Student: A lone arginine stands out at this site, on a loop among acidic and hydrophobic residues. The target is an FkbM methyltransferase domain-containing protein from Bdelloidea, possibly just one domain, and the binder is a nanobody.

Target: MPQDYTLICLNSGSDQNTSWFTEVQHIFVKTITLNELVPILHARGVRGAIIKMDIEGSESFALESGSQIFDLFDIPVVQMEWLKVRSFPDRVKFLIDFFTKRNYVPKTFQCQPLDIKNIQVWPNDLCWTEGNISCC

Starting nanobody: EVQLVESGGGLVQPGGSLRLSCTTSTSIIIFRYMGWYRQAPGKQRELVASINRHGLANYADSMKGRFTISRDNARNTVFLEMNNLTTEDTAVYYCNAETLISISSSENYWGQGTQVTVSS

Predicted complex (target, then binder):
């Protein structure tokens, strides 16, 4: 029971390229902000979640409008595609500030820490881990 | 090493109230969840209530509305307020603290338990 984390997937609609869709554990919701998930998760009795973000560089915008979920729920891991984001310095700065303020540490999917001072060599996919957990 | 010490159990009449306390030897902010479980004789241990670091509580359905979990980070203590008790609430109540090692792996710490007996 202690490991029942809900999976929240933010994916871009590749055909339309204009909005995100969200999968919350067998439920697909069309284009909502992360903050709009809060009442849905609350009504379902969710205590914590893992977030996967693959929205083609728009990750910073989703978090700008979605910080409440991090204030209420236990979010130990955020998985993120870095490939498109790295081309946008303002988005990179926002994401670094967002996660480090919340005590997240960037890691590879092989659980190796990433150096915040050397973001140019970060892999295309990474995760942010909160607290002292060892691996995503 | 992490130690959890429960107090506040005892004998109470049906309809009565008790407040359980669980104090830790470490700061409780290191635990992602703290909570209360109970075990009646011959039964499996069951969740009563849990609370995360942000104060979001979850309750087993049968306890909803009668029990309240809360936390005091400054005192390293988690409380369970139990109201309108019935004989079905008779059990040993255990404090639990949970830290996460990985997404699929956790470490749990348990107290010795405190007996709650509801009897006329």
């Amino acid at each position: 029971m202690p490991q029942d984390y809900t999976l929240i997937c933010l994916n871009s609609g590749s055909d339309q390229n204009t909005s995100w869709f969200t999968e919350v554990q067998h439920i697909f919701v069309k284009t909502i902000t992360l903050n709009e998930l809060v009442p849905i998760l609350h009504a379902r009795g969710v205590r914590g979640a893992i977030i996967k973000m693959d929205i083609e560089g728009s990750e910073s915008f989703a978090l700008e409008s979605g910080s409440q979920i991090f204030d209420l729920f236990d979010i130990p891991v955020v998985q993120m595609e870095w490939l498109k984001v790295r081309s946008f310095p303002d988005r990179v700065k926002f994401l670094i500030d967002f996660f480090t303020k919340r005590n997240y540490v960037p890691k590879t999917f092989q659980c190796q820490p990433l150096d915040i001072k050397n973001i140019q060599v970060w892999p295309n996919d990474l995760c942010w881990t909160e607290g002292n957990i060892s691996c995503c | 090493e992490v130690q959890l010490v429960e107090s506040g159990g005892g004998l109470v009449q049906p309809g009565g109230s008790l407040r359980l306390s669980c104090t830790t030897s470490t700061s409780i902010i290191i635990f992602r969840y703290m909570g209360w479980y109970r075990q009646a004789p011959g039964k499996q241990r069951e969740l009563v209530a849990s609370i995360n670091r942000h104060g979001l509580a979850n309750y087993a359905d049968s306890m909803k509305g009668r029990f309240t979990i809360s936390r005091d980070n400054a005192r390293n203590t988690v409380f369970l307020e139990m109201n309108n008790l019935t004989t079905e609430d008779t059990a040993v109540y255990y404090c639990n603290a949970e830290t996460l090692i990985s997404i699929s792996s956790s470490e749990n710490y348990w107290g010795q338990g405190t007996q709650v007996t509801v009897s006329s």

Tutor: That is the target's Arg47. Numbering runs sequentially along each chain, without an antibody scheme. Every structure and binding effect here is inferred by computation, not observed. Each trial alters the baseline, the best design so far.

Student: What happens with R32K in CDR1 and S105P in CDR3?

Tutor: A large predicted loss, with no dependable binding arrangement. The binder's Arg32 lies against the target's Asp74 and Pro76, forms salt bridges with Asp74 and Glu130, and hydrogen-bonds to Glu130's backbone. Lysine keeps the charge but probably cannot span that network. Ser105 has no stable partner, though proline could distort its loop.

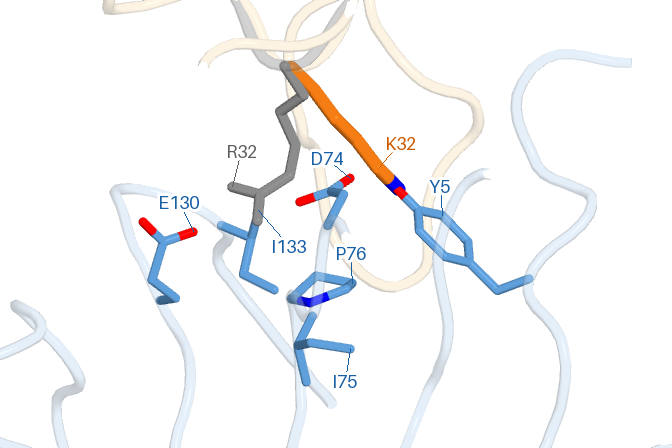
R32K, overlaid on the baseline pose near the target's Asp74, Pro76 and Glu130, with the old side chain gray, the new orange and target residues blue. The close-ups each come from a single predicted structure, whose polar contacts are dashed; the discussion ignores those that don't recur across predictions.

Student: And E98D with S106N, both in CDR3?

Tutor: That is predicted to bind far more weakly, and cannot be placed reliably. Both original side chains hydrogen-bond to the target's Gln3. The shorter aspartate or bulkier asparagine may spoil that geometry.

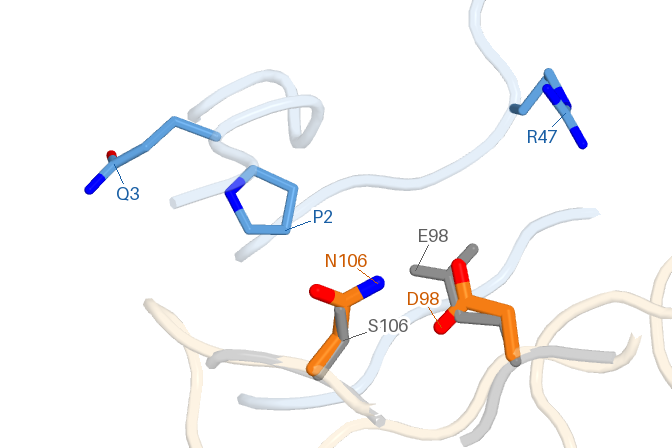
E98D and S106N beside the target's Pro2, Gln3 and Arg47.

Student: What about R32Y with S104R?

Tutor: It comes out far behind in the prediction, its position uncertain. Tyrosine cannot replace Arg32's salt bridges to the target's acids. Ser104 in CDR3 makes no lasting contact, so arginine's effect there is unclear.

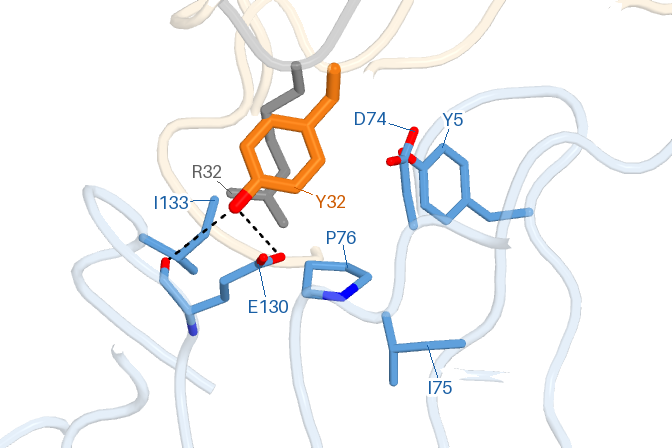
R32Y near the target's Asp74, Pro76 and Glu130.

Student: How do Y33L in CDR1 and I103L in CDR3 fare?

Tutor: They give a poorer predicted binder. Tyr33 rests against the target's Arg47 and Asp74, hydrogen-bonding to the former's backbone and to the latter, whereas Leu33 holds nothing steadily. Leu103 keeps isoleucine's contacts with the target's Ile50 and Val77 and adds Cys136, so position 33 seems the likelier cause.

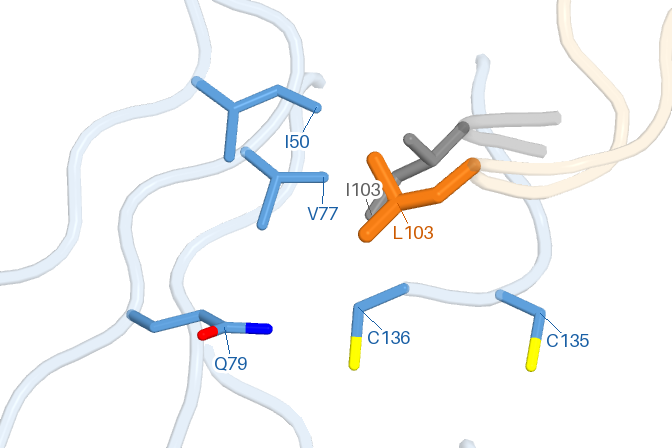
I103L beside the target's Ile50, Val77 and Cys136.

Student: Suppose we combine Y33W, R53E, L100F and I103F?

Tutor: The predicted loss is large, and no trustworthy complex emerges. Arg53 in CDR2 pairs with the target's Glu130, which should repel glutamate. Leu100 in CDR3 nestles against the target's Tyr5, Pro76 and Ile133. Larger rings there, at 33 or at 103 might crowd the interface.

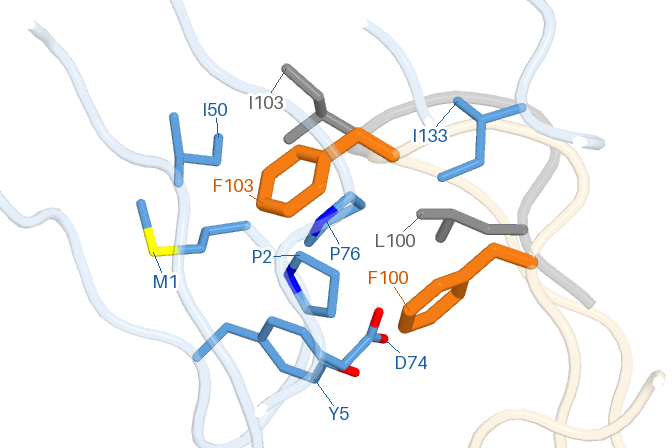
I103F and L100F near the target's Tyr5, Ile50, Pro76 and Ile133.

Student: What do S50Y in CDR2 and S104E do?

Tutor: The prediction is about level, so the baseline stays. Tyr50 leans on the target's Arg47, which serine only grazes, and Glu104, like serine, finds no partner. The binder's Ile101 loses a backbone hydrogen bond to the target's Ser134, perhaps offsetting the added packing.

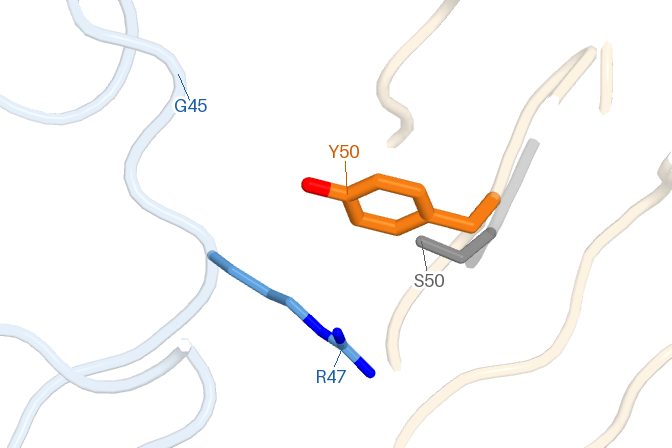
S50Y beside the target's Gly45 and Arg47.

Student: And Y33A together with H54K in CDR2?

Tutor: That is a much poorer predicted binder, without a settled placement. Alanine removes Tyr33's ring and hydroxyl. His54 hydrogen-bonds to the backbone of the target's Phe70 and Asp71 and sits against Asp71, Leu72 and Phe73. Lysine could alter that fit, but the effects cannot be separated here.

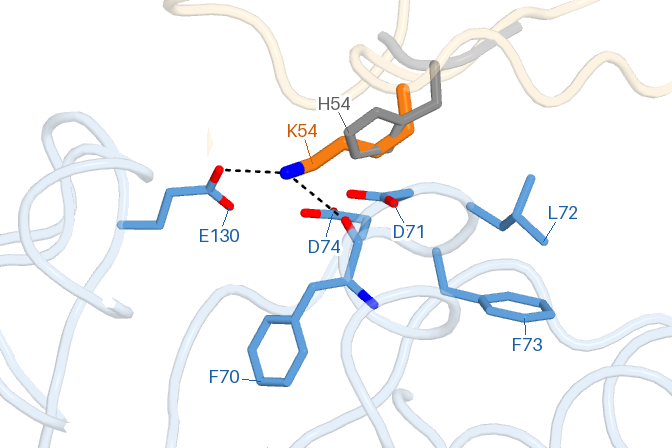
H54K near the target's Phe70, Asp71, Leu72 and Phe73.

Student: What if R32K is paired with S102E in CDR3?

Tutor: It falls far behind in the prediction, with no credible arrangement. Ser102 only brushes the target's Ser134 and Cys135. A second loss involving lysine suggests that Arg32's branched, hydrogen-bonding tip matters beyond its charge, though neither trial isolates it.

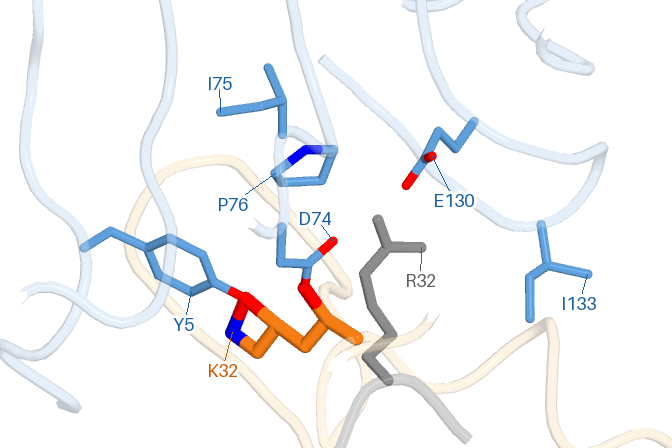
R32K near the target's Asp74, Pro76 and Glu130.

Student: How about Y33D, H54N, L56Y and L100F?

Tutor: They bring a large predicted loss and leave the complex undefined. Asp33 would put negative charge near the target's Asp74, and Asn54 offers less packing surface than histidine. Aromatic rings might also fit badly where Leu56 in CDR2 meets the target's Phe73, or where Leu100 meets Pro76.

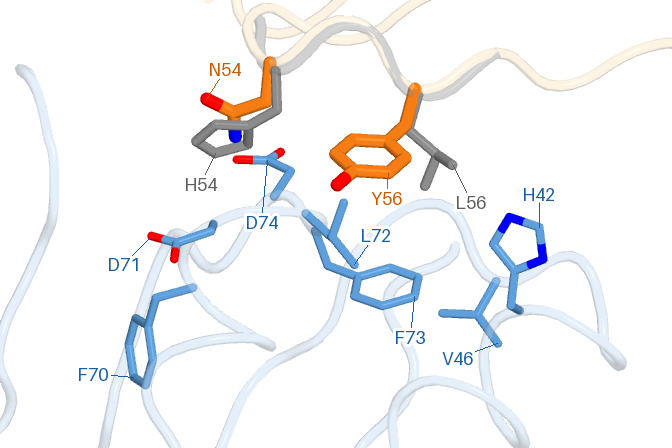
H54N and L56Y, overlaid on the baseline pose near the target's Asp71, Leu72 and Phe73.

Student: What comes of N52R in CDR2 with S104T?

Tutor: The variant is predicted to bind much more weakly and has no reliable orientation. Asn52 hydrogen-bonds to the backbone of the target's Leu72, and arginine may be too long for that spot. Threonine is a mild substitution at a position without steady contacts.

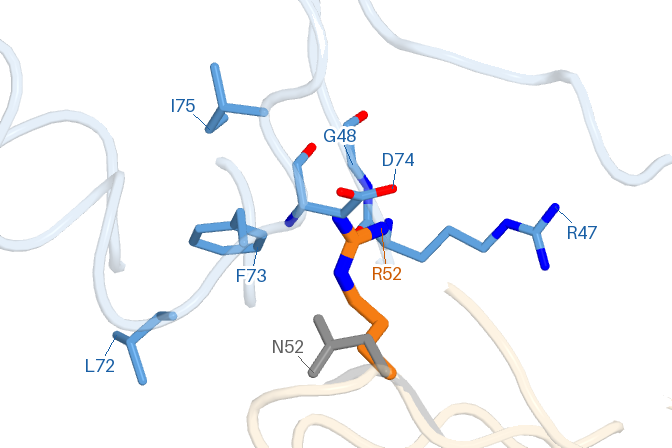
N52R, overlaid on the baseline pose near the target's Arg47, Leu72 and Asp74.

Student: What about Y33V with S50D, H54K and N58D in CDR2?

Tutor: This is predicted to bind more tightly and becomes the baseline. Asp50 forms a salt bridge and a backbone hydrogen bond with the target's Arg47, which the binder's Asn52 and Leu56 now engage too. Lys54 keeps the bond to the target's Phe70 backbone and lies along Leu72, Phe73 and Asp74. Val33 touches only the target's Gln3, and Asp58 has less contact with Arg47 than asparagine did. The new charge pair plausibly helps, but the credit is shared.

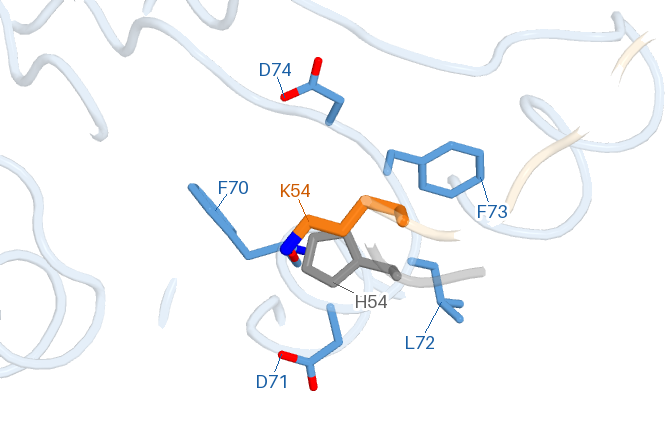
H54K beside the target's Phe70, Leu72, Phe73 and Asp74.

Student: From there, what do N52S, L56W, D58N and S102L do?

Tutor: They produce a far poorer predicted binder that cannot be positioned with confidence. Serine may fall short of Asn52's bond to the target's Arg47 backbone, and tryptophan may overfill Leu56's place against Arg47 and Phe73. Asn58 removes a charge near Arg47, while Leu102 adds bulk where serine meets the target's Cys135.

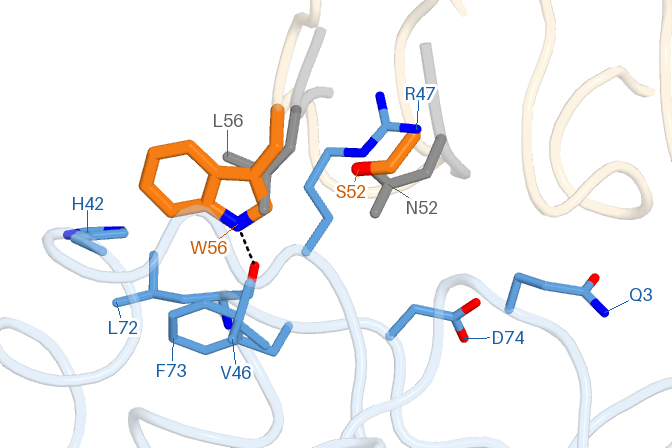
L56W and N52S near the target's His42, Arg47, Leu72 and Phe73.

Student: And L100E with I101V, in CDR3?

Tutor: Another large predicted loss, with no convincing complex. Glutamate puts a charge into Leu100's largely hydrophobic seat among the target's Tyr5, Pro76 and Ile133. Ile101 bonds to the target's Ser134 through its backbone, which valine retains, so L100E is more suspect.

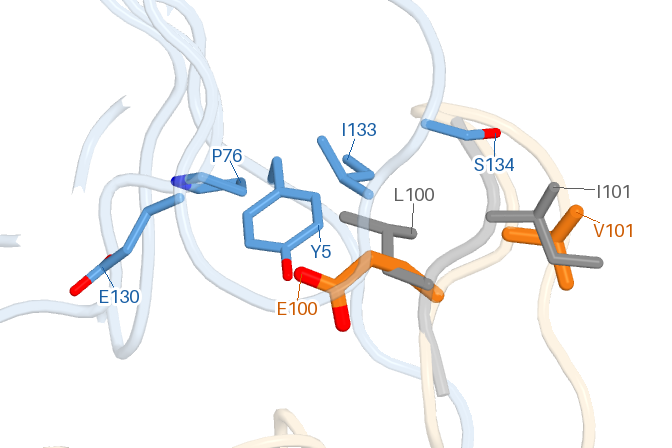
L100E and I101V near the target's Tyr5, Pro76, Ile133 and Ser134.

Student: What happens with V33Y and D58N?

Tutor: The pair comes out far behind in the prediction. Tyr33 reaches beyond the target's Gln3 to Arg47 and Asp74, and bonds to the backbone of Arg47 and Gly48. However, the binder's Asp50 and Asn52 lose hydrogen bonds to Arg47, and Asn58 slips out of contact. Tyrosine may compete with this remodelled CDR2, though D58N could also contribute.

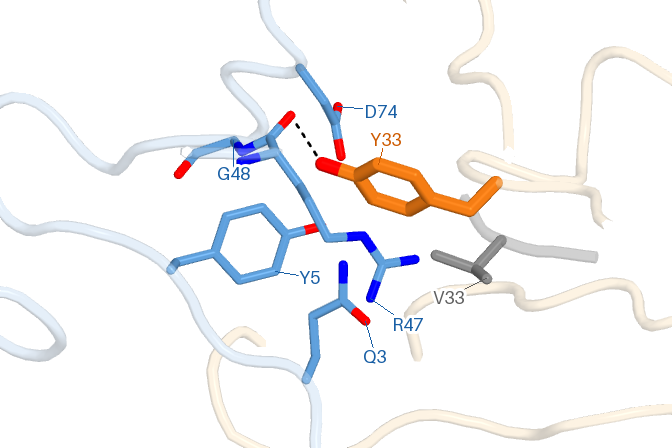
V33Y beside the target's Gln3, Arg47, Gly48 and Asp74.

Student: How do V33F and E98R compare?

Tutor: They give a predicted gain, and both carry forward. Phe33 trades valine's contact with the target's Gln3 for Asp4, Tyr5 and Arg47, supplying a ring without a hydroxyl to accommodate. Glu98 scarcely reaches the target's Met1 and Pro2, whereas Arg98 forms a salt bridge with Asp4. Together they apparently outweigh Arg98's closeness to the positive Arg47 and some lost CDR2 contacts.

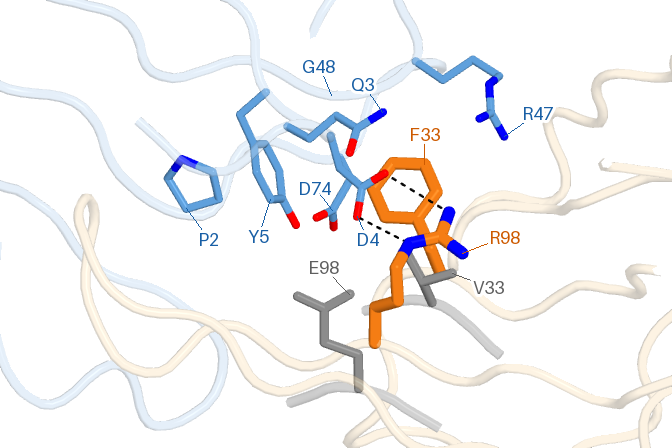
V33F and E98R beside the target's Asp4, Tyr5 and Arg47.

Student: What about A57W and D58H in CDR2?

Tutor: The result is a better predicted binder and the new baseline. Ala57 only skims the target's Arg47, but Trp57 lies against His42 and hydrogen-bonds to it through its own backbone. His58 keeps aspartate's contact with Arg47 and adds Gly45, while the binder's Leu56 gains His42 and Leu72. The broader surface probably helps, and negative charge at 58 appears dispensable.

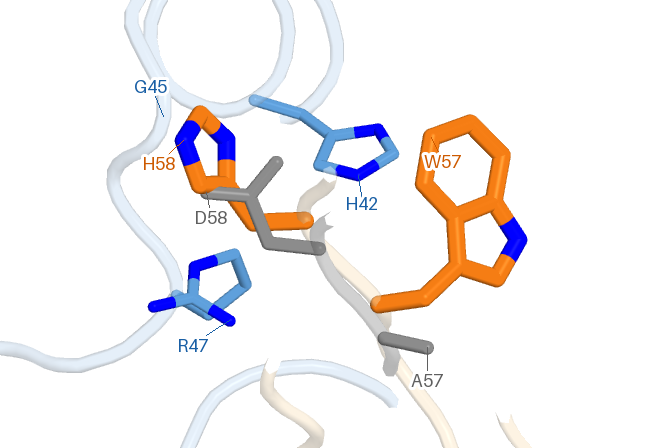
D58H and A57W beside the target's His42, Gly45 and Arg47.

Student: And F33L, L56V, S102D and I103N together?

Tutor: They are predicted to bind far more weakly, and the nanobody shifts. Leu33 retains only the target's Arg47, and Val56 only Leu72. Asn103 leaves the target's hydrophobic Ile50, Val77 and Cys136 for a backbone bond to Asp4, while Asp102, replacing a lightly touching serine, lands near that same acid. Lost packing and repulsion may both count.

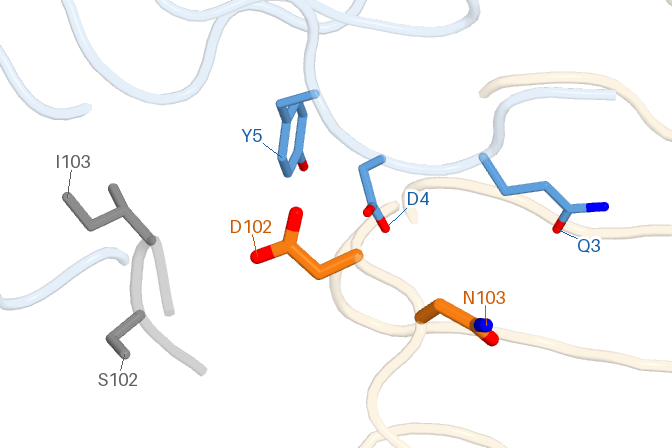
I103N and S102D near the target's Gln3, Asp4 and Tyr5, with the old binder overlaid on the new pose.

Student: What does R32Y do alongside I103W?

Tutor: The predicted loss is large. Trp103 preserves isoleucine's packing and adds a backbone bond to the target's Cys136. Tyr32 touches the target's Asp74, Pro76, Asn132 and Ile133 and hydrogen-bonds to Glu130, but arginine's salt bridges are gone. Extra contacts seemingly cannot replace that charge pairing, although tryptophan may share the blame.

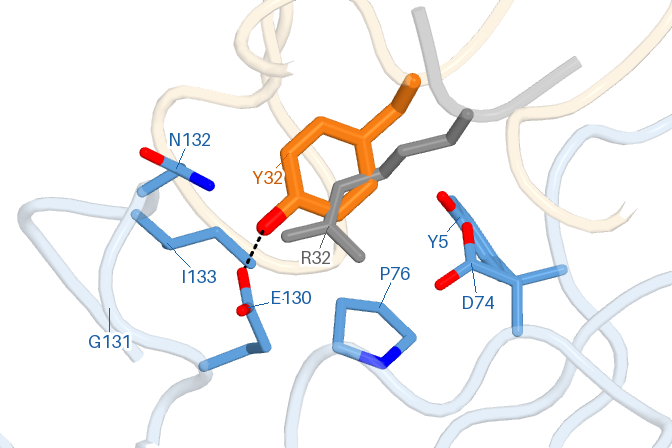
R32Y beside the target's Asp74, Pro76, Glu130 and Ile133.

Student: Which design is best overall?

Tutor: The one carrying Y33F, S50D, H54K, A57W, N58H and E98R relative to the start. It is predicted to bind far more tightly than the original, with a confidently modelled interface.

Final nanobody: EVQLVESGGGLVQPGGSLRLSCTTSTSIIIFRFMGWYRQAPGKQRELVADINRKGLWHYADSMKGRFTISRDNARNTVFLEMNNLTTEDTAVYYCNARTLISISSSENYWGQGTQVTVSS

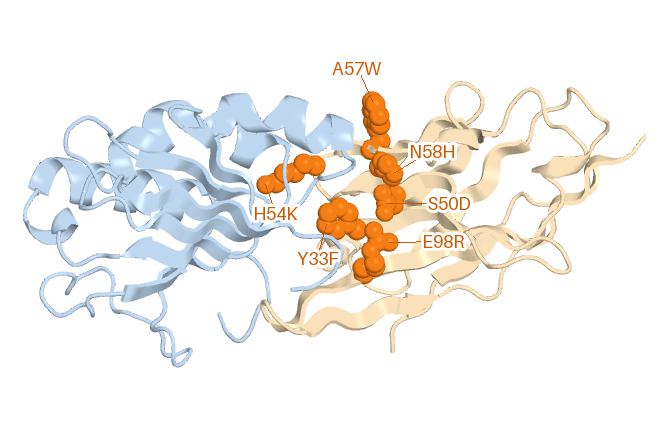
The final complex, with the target pale blue, the binder pale orange and side chains that differ from the start as orange spheres.

Student: So what does this target want from a binder?

Tutor: The predictions favor positive partners for its acids: binder Arg32 and Arg53 for Asp74 and Glu130, and Arg98 for Asp4. Around the target's Arg47, they favor an acid at binder position 50, phenylalanine at 33, a compact hydrogen-bonding asparagine at 52 and leucine at 56. Binder Lys54 follows the target's Phe70 to Phe73, while the rings of Trp57 and His58 cover His42 and Gly45. In CDR3, Leu100 and Ile103 supply hydrophobic packing, and Ile101's backbone pairs with the target's Ser134.

The predictions argue against replacing Arg32, placing acids beside the target's acids, putting polar groups at 100 or 103, or resizing 52 and 56. Because substitutions always come in groups, these preferences are inferences, and the surrounding residues may change them.